Mutating a helical minibinder against a DUF6911 family protein

A tryptophan, the largest of the amino acids, sits in a loop near the C-terminus of this target, a DUF6911 family protein from Pseudomonadota. The sequence used may be just one domain of it. All structures and binding outcomes here were predicted, and none was measured.

Target sequence: MDTRIRMEEMIKNKKDGPTIFELSYLIKINDHSSKNIINPKINETRAALECAFENGGYVHLDIYSEDGFFLERLDMTSIGKKYRLVYLRFYCDYKEQLYEWWEPGDSPFRDFVRFGDDNWDARTVCSDISVAQDIFEELLTSGDLISGLLQMRSDWNPKP

Starting binder, 91 residues: SRTPREERIVKALLDVGSEIDRIMEEYPEPSVEKDLFYIITYLEAAAEAAGYGNFDLAVEIIKKMAEKVKEKVKKHPELQPIYDILEPFLQ

The two are predicted to dock like this:
């Protein structure tokens, strides 16, 4: 593992040049195909999140390089006015790293919550849509997650 | 180009990365590795902030990382060199 080199690359790689955002969302009460918006406005993103939160569904905010390579995805999946956030990014060697939102603090394990077909640690399930709104807005406006990343944890797989 | 303060911040982040690499090689126990990956999450956030030129945010993240590492050192003393790099930023 070469953590120093990865940090050198992150510090040197200031975001510059155009990026392409794609907002994709599906609202379960409509039960149709997803809707897509290239380079969405903040209000469009906020509306998609609120609608998926209220009605069930998902929202993806995807980032592509100017050359069209997929770089990052921020995903919200919502059921019953609860949701999970997952953040995916690629490193320069095409290895991926997966982050999951965790409630703040060091609260102890309390329970699993059924969420779709799986059981998830209750500490990874949020019911406050403003948290998702803020994190999606940071990614859309700055092209990166910095403050939002502090609310996330990498899974314990040695290859992030 | 960076100021001397910014260079000290960057050096600290890179030195933490080097210590993580060394500790991972010398102590391949799963419990140590888990704590190192937890620390890496903070390190990545701080490095990213520095890459944007937001060194005030990078320092705030370093402070939070230092607090977490301080607690982890109680269980895993081999993490002490990481805390030693971070501790000056708490003052």
């Amino acid at each position: 593992m070469d953590t120093r080199i990865r940090m050198e690359e992150m510090i040197k790689n200031k975001k510059d040049g155009p990026t392409i955002f794609e907002l994709s969302y599906l609202i379960k009460i409509n039960d149709h195909s997803s809707k897509n918006i290239i380079n969405p406005k903040i209000n469009e993103t906020r509306a998609a999140l609120e609608c998926a939160f209220e009605n069930g569904g998902y929202v993806h905010l995807d980032i592509y390089s100017e050359d069209g390579f997929f770089l990052e995805r921020l995903d919200m999946t919502s059921i019953g006015k609860k949701y999970r956030l997952v953040y995916l990014r690629f490193y320069c060697d095409y290895k991926e790293q997966l982050y999951e939102w965790w409630e703040p603090g060091d609260s102890p394990f309390r329970d699993f919550v059924r969420f779709g077909d799986d059981n998830w640690d209750a500490r990874t399930v949020c019911s406050d849509i403003s948290v998702a709104q803020d994190i999606f807005e940071e990614l859309l406006t700055s092209g990166d997650l910095i403050s939002g990343l502090l609310q996330m944890r990498s899974d314990w797989n040695p290859k992030p | 180009s960076r100021t001397p303060r910014e260079e000290r911040i960057v050096k600290a982040l890179l030195d933490v990365g080097s210590e993580i690499d060394r500790i991972m090689e010398e102590y391949p126990e799963p419990s140590v590795e888990k704590d190192l990956f937890y620390i890496i999450t903070y390190l990545e956030a701080a490095a990213e902030a520095a890459g944007y030129g937001n060194f005030d945010l990078a320092v705030e993240i370093i402070k939070k990382m230092a607090e977490k590492v301080k607690e982890k050192v109680k269980k895993h003393p081999e993490l002490q060199p990481i805390y030693d790099i971070l501790e000056p930023f708490l003052q």

Every mutation was made in the binder, and each variant was compared with the parent, meaning the best design up to that point. The starting design could not be placed on the target with confidence.

Gly17Tyr/Glu44Val/Gly53Val gave a poorer predicted binder. It enlarged glycines in helix 1 and a loop and removed a charge from helix 2. Neither design had a reliable binding mode, so contacts could not explain the drop.

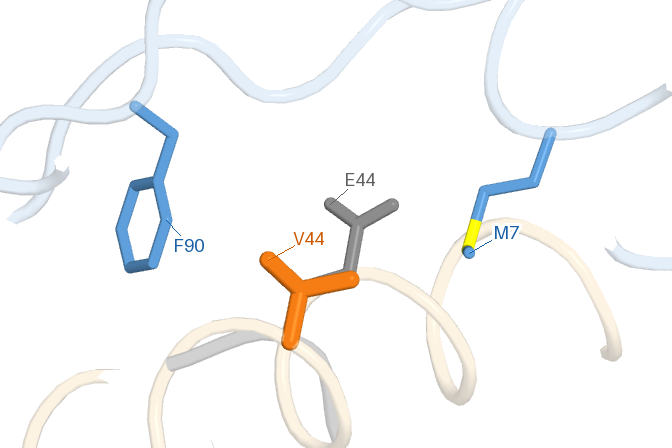
Glu44Val near target Met7 and Phe90, with the old binder laid onto the new pose and, as in all close-ups, the old side chain gray, the new one orange and target residues blue. These views use one predicted model apiece and draw its polar contacts as dashes; the discussion ignores those that don't recur across predictions.

Leu43Tyr, in helix 2, was also a poorer predicted binder. The side chain became larger and gained a hydroxyl, but the docking remained too uncertain to say why that hurt. The starting design stayed as parent.

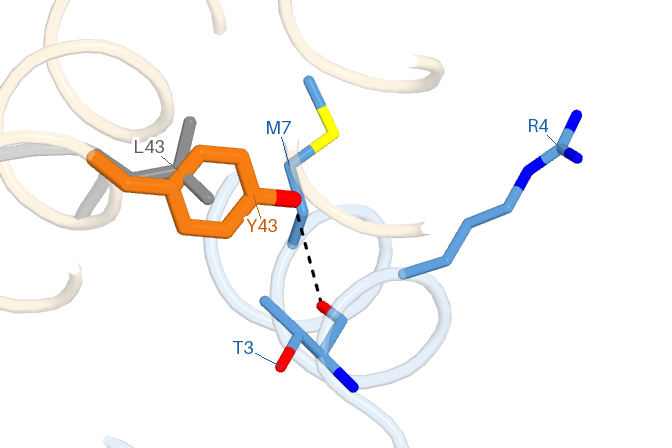
Leu43Tyr near target Thr3, Arg4 and Met7, with the old binder laid onto the new pose.

Glu48Lys produced a far better predicted binder and became the parent. With this charge reversal in helix 2, the binder settled into a defined position. Lys48 formed a salt bridge with target Asp144, hydrogen bonded to the backbone of Leu145, and lay against Met10, Asp144, Ile146 and Leu149.

Lysine probably suited this spot because its hydrocarbon stem can cover nonpolar residues while its tip reaches an acid and a backbone carbonyl. Glutamate in the same place would be expected to repel Asp144. The gain came despite the like charge of target Arg89 nearby.

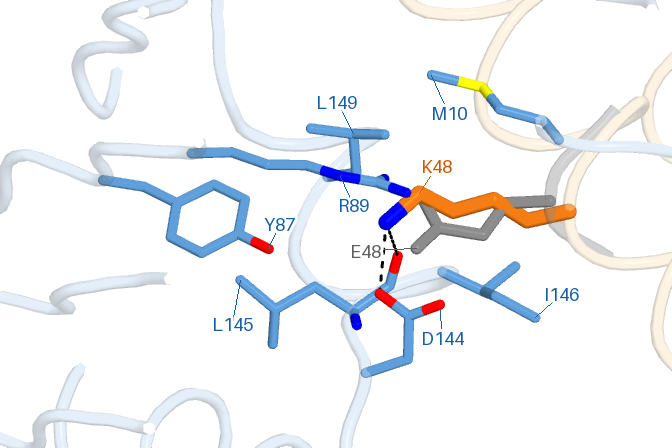
Glu48Lys among target Met10, Arg89, Asp144, Leu145, Ile146 and Leu149.

Leu13Asp/Glu33Trp/Leu43Met was a far poorer predicted binder. In the parent, Leu13 of helix 1 rested on target Ile11, while in helix 2 Leu43 rested on Met7 and Glu33 only grazed Pro158. The variant no longer docked convincingly. Putting a charge against Ile11 is a plausible cause, although the three mutations were not separated.

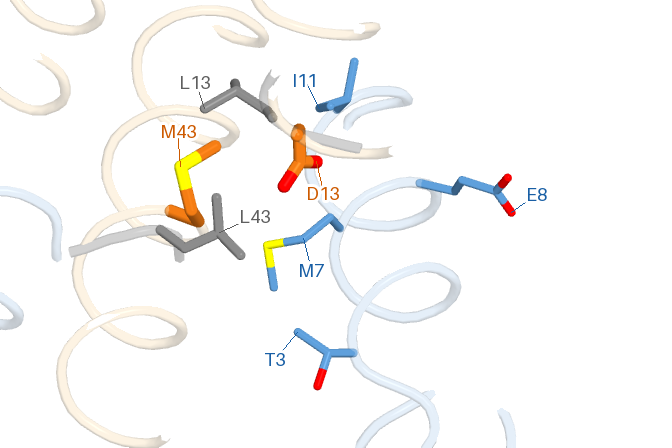
Leu13Asp and Leu43Met near target Met7 and Ile11, with the variant laid onto the parent's pose.

Lys34Gln left predicted binding about the same. Neither side chain at this helix 2 position kept a consistent contact with the target. Elsewhere, binder Lys72 gained a salt bridge to target Asp106 and Lys48 lost touch with Met10, with no net effect. The Glu48Lys design remained the parent.

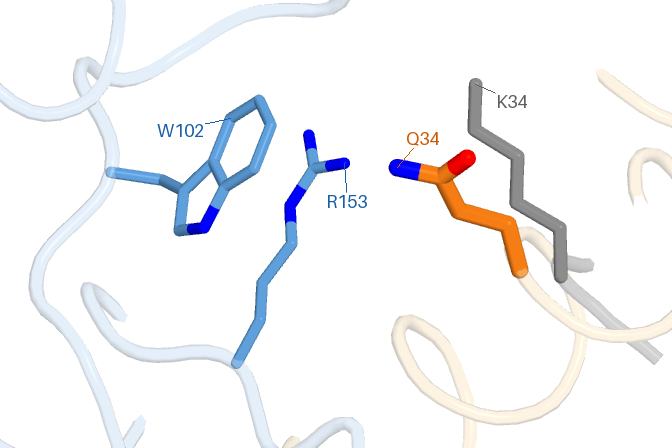
Lys34Gln with target Trp102 and Arg153.

Arg2Lys was neither a better nor a poorer predicted binder. Arg2, in the binder's N-terminal loop, just brushed target Ile11, and lysine made no lasting contact. The swap kept the charge and gave up very little.

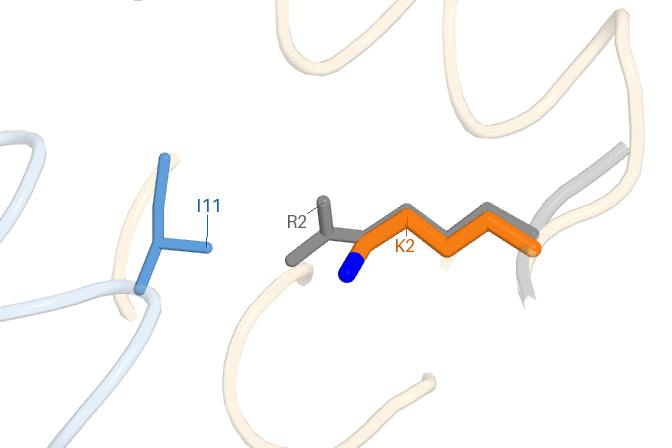
Arg2Lys with target Ile11.

Phe37Tyr/Gly51His/Tyr52Leu, all in helix 2, made a far poorer predicted binder. Phe37 had lain against target Asn157 and Pro158, whereas Tyr37 met Met1 and Asn157. Gly51 had only skimmed Met10, Ile11 and Asn13; histidine pressed against Ile11, Asn13 and Lys14 and hydrogen bonded to the Met10 backbone.

Binder Tyr52 had contacted target Asn13, Asp144 and Ile146, with a hydrogen bond to Asp144, and leucine kept only Ile146. Losing that bond and crowding position 51 could both have contributed, but this variant could not apportion the blame.

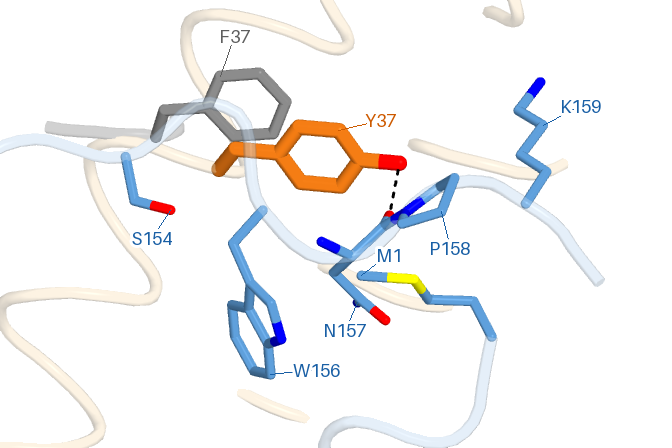
Phe37Tyr near target Met1, Trp156, Asn157 and Pro158.

With Phe37Trp, predicted binding was essentially unchanged. The larger ring left target Asn157 and Pro158 for Trp156, apparently trading one contact surface on the C-terminal loop for another of similar value.

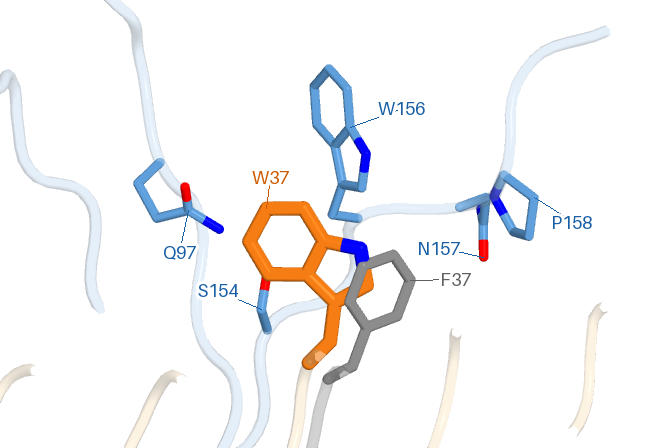
Phe37Trp beside target Trp156, Asn157 and Pro158.

Val10Glu was an equally good predicted binder. Both side chains at this helix 1 position leaned on target Ile11. Perhaps the position was exposed enough for glutamate to offer its methylenes while keeping its charge in water.

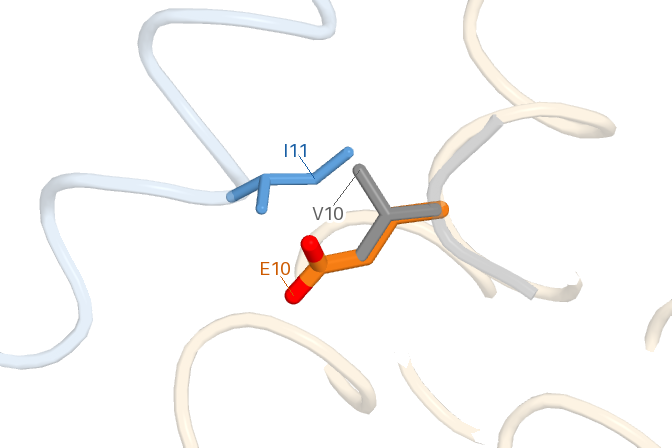
Val10Glu beside target Ile11.

Glu44Gln made no real difference to predicted binding. Glu44, in helix 2, had a salt bridge to target Arg6, a hydrogen bond to Tyr99, and packing against Met7, Met10 and Tyr99. Glutamine gave up the salt bridge, kept the rest and added a hydrogen bond to Gln97. Binder Ala45 and Leu57 also reached target Ile146, and Lys72 paired with Asp106. The negative charge therefore seemed replaceable.

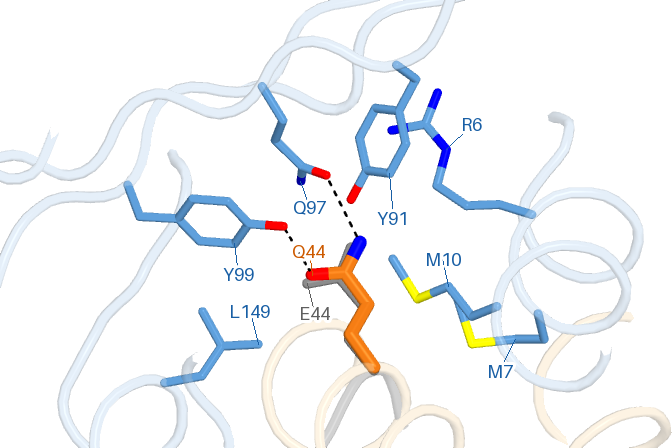
Glu44Gln among target Arg6, Met7, Met10, Gln97 and Tyr99.

Lys68Glu, in helix 3, was about as good a predicted binder as the parent. It broke a salt bridge with target Asp106, and the glutamate found no stable partner. Exposed ion pairs often contribute little because water competes for both charges, which may have been the case here.

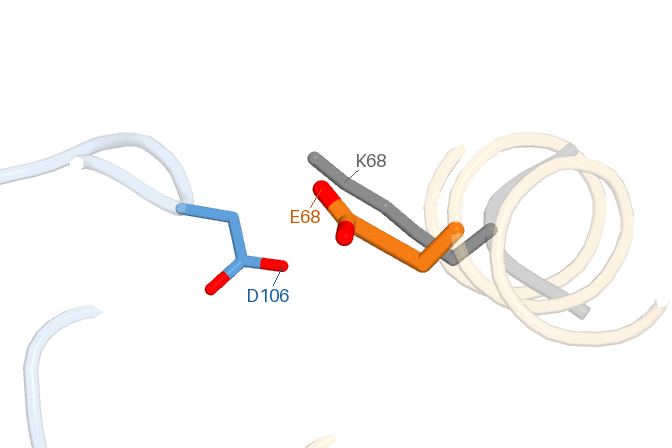
Lys68Glu with target Asp106.

Asp21Trp resulted in a poorer predicted binder. From helix 1, Asp21 had sat against target Asp2 and Thr3, hydrogen bonding to the Thr3 side chain and the backbone of Thr3 and Arg4. This resembles helix capping, in which a small acceptor satisfies the free amides of a helix's first turn. Tryptophan lay against Met1 and Asp2 but made none of those bonds. New contacts from binder Ile40 and Glu44 to target Trp156 evidently did not compensate.

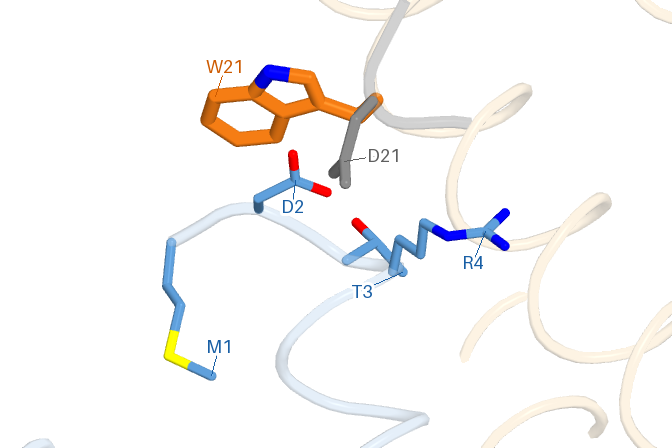
Asp21Trp beside target Met1, Asp2, Thr3 and Arg4.

Lys48Ser was a far poorer predicted binder. Serine still hydrogen bonded to target Asp144, but the salt bridge, the bond to the Leu145 backbone and the packing around the lysine stem all disappeared. Binder Tyr52 also lost its hydrogen bond to Asp144. This suggested that Glu48Lys had done more than remove an unfavorable acid, and that lysine's reach and charge were useful in themselves.

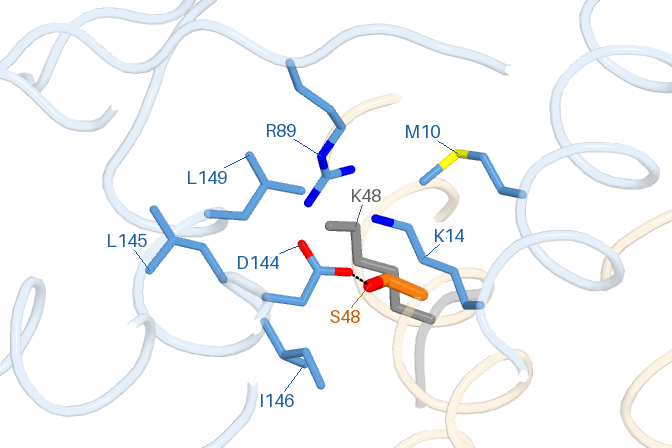
Lys48Ser among target Met10, Asp144, Leu145, Ile146 and Leu149.

Glu44Ala gave a poorer predicted binder. Alanine retained contact with target Met10 but could not reach Arg6, Met7 or Tyr99. Since glutamine had managed without the salt bridge, the likelier cost was the lost packing and the hydrogen bond to Tyr99.

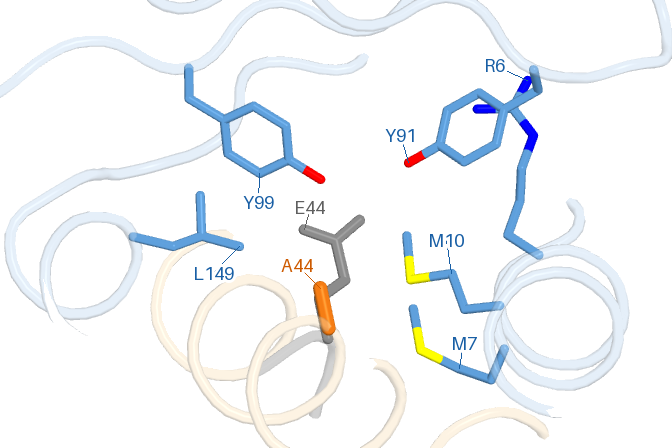
Glu44Ala among target Arg6, Met7, Met10 and Tyr99.

Ser18Tyr/Glu44Arg/Ala45Glu came out as a far poorer predicted binder. Ser18, in helix 1, had hydrogen bonded to target Arg4, which tyrosine scarcely reached. Arg44 lost Arg6, Met7 and Tyr99 and lay against Met10, Tyr91 and Lys95. Neighboring Ala45 had rested on target Leu150, whereas Glu45 formed a salt bridge with Arg89, hydrogen bonded to Tyr91 and Tyr99, and touched Trp156.

The binder as a whole shifted, taking Lys48 out of its packing against target Asp144 and Tyr42 off Leu150. The new polar bonds may have come at the expense of the original fit, though no single mutation could be held responsible.

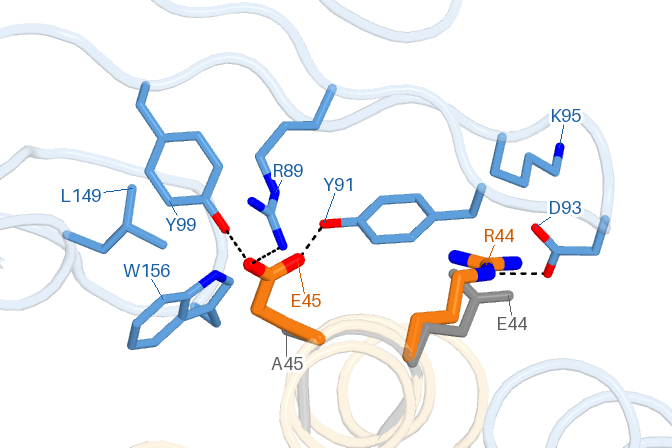
Glu44Arg and Ala45Glu near target Arg89, Tyr91, Lys95 and Tyr99, with the old binder laid onto the new pose.

Gly51Val was a poorer predicted binder. Valine filled the space against target Met10, Ile11 and Lys14, but binder Val10 and Leu14 came away from Ile11, and Lys48 from Met10. A side chain here may wedge the two proteins apart, which would also fit the earlier variant containing His51.

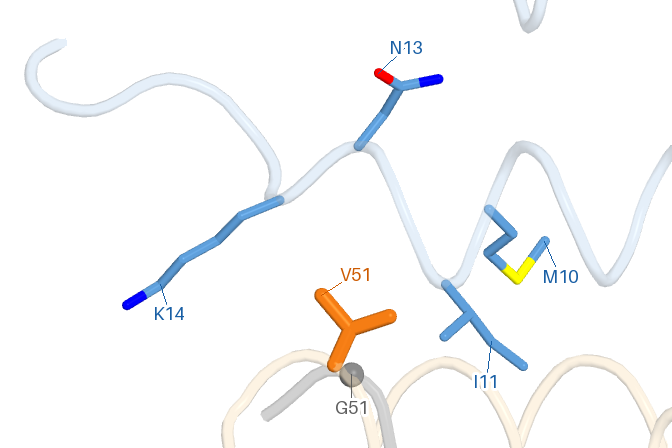
Gly51Val beside target Met10, Ile11, Asn13 and Lys14.

Glu44His was level with the parent as a predicted binder. Histidine lost target Arg6 and Met7 but contacted Met10, Gln97 and Tyr99 and preserved the hydrogen bond to Tyr99. Binder Thr41 gained a bond to the target's Ser154 backbone. Glutamate, glutamine and histidine all engaged Tyr99, making that the most likely reason they were interchangeable.

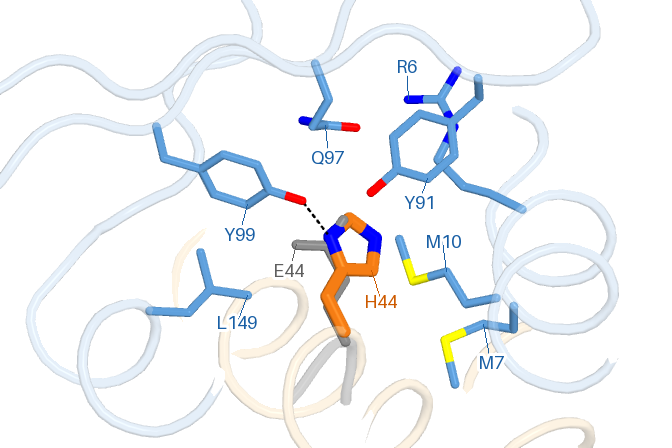
Glu44His among target Arg6, Met10, Gln97 and Tyr99.

Met24Phe/Phe37Glu/Thr41Val was a better predicted binder and replaced the parent. In helix 1, Met24 had touched target Met1, whereas Phe24 lay along Asn157, Pro158 and Lys159, with a backbone hydrogen bond to Lys159. Glu37 gave up the Asn157 and Pro158 contacts of Phe37 and only brushed Ser154 and Trp156. In effect, the aromatic ring covering this loop now came from a different helix.

In helix 2, Thr41 had contacted target Leu149 and hydrogen bonded to the Met152 backbone. The similarly sized valine lost that bond but nestled against Leu149, Met152 and Arg153. Binder Ile40 also gained Trp156, and Ala45 and Leu57 gained Ile146, while Leu14 left Ile11 and Lys48 left Met10. Broader nonpolar packing may explain the improvement, but none of these mutations was tested alone.

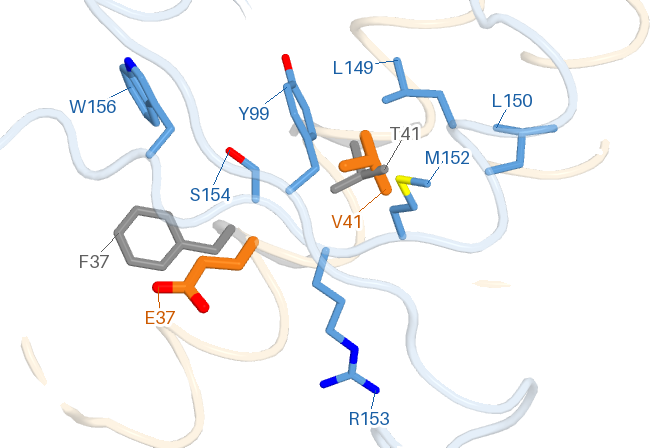
Thr41Val and Phe37Glu near target Leu149, Met152, Arg153, Ser154 and Trp156.

The best design overall was therefore Met24Phe/Phe37Glu/Thr41Val/Glu48Lys, a far better predicted binder than the start, with a confidently modelled interface.

Final binder: SRTPREERIVKALLDVGSEIDRIFEEYPEPSVEKDLEYIIVYLEAAAKAAGYGNFDLAVEIIKKMAEKVKEKVKKHPELQPIYDILEPFLQ

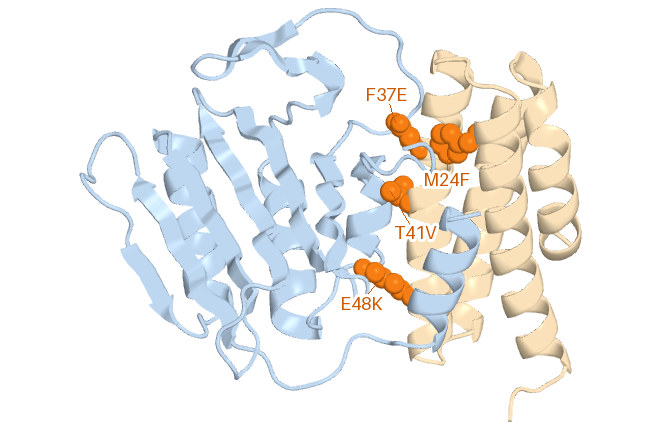
The final complex, with the target pale blue, the binder pale orange and side chains that differ from the start as orange spheres.

For this target, the predictions favored above all a long, positively charged side chain at binder position 48, with lysine pairing with target Asp144 and lying across Ile146 and Leu149. Position 44 needed a polar residue able to reach and hydrogen bond to target Tyr99, with glutamate, glutamine or histidine all serving. Aspartate suited position 21, at the start of the target's N-terminal helix, and glycine suited the close approach at 51.

With less direct evidence, the predictions also favored keeping Tyr52 bonded to target Asp144 and surrounding these polar anchors with nonpolar packing. That meant binder Leu13 and Leu43 facing the target's N-terminal helix, Val41 and Ala45 against the stretch from Ile146 to Arg153, and Phe24 and Ile40 on the C-terminal loop. The changes to avoid were an acid or a short side chain at 48, truncation at 44, and bulk at 21 or 51. The substitutions tried singly at 2, 10, 34, 37 and 68 did little for predicted binding either way.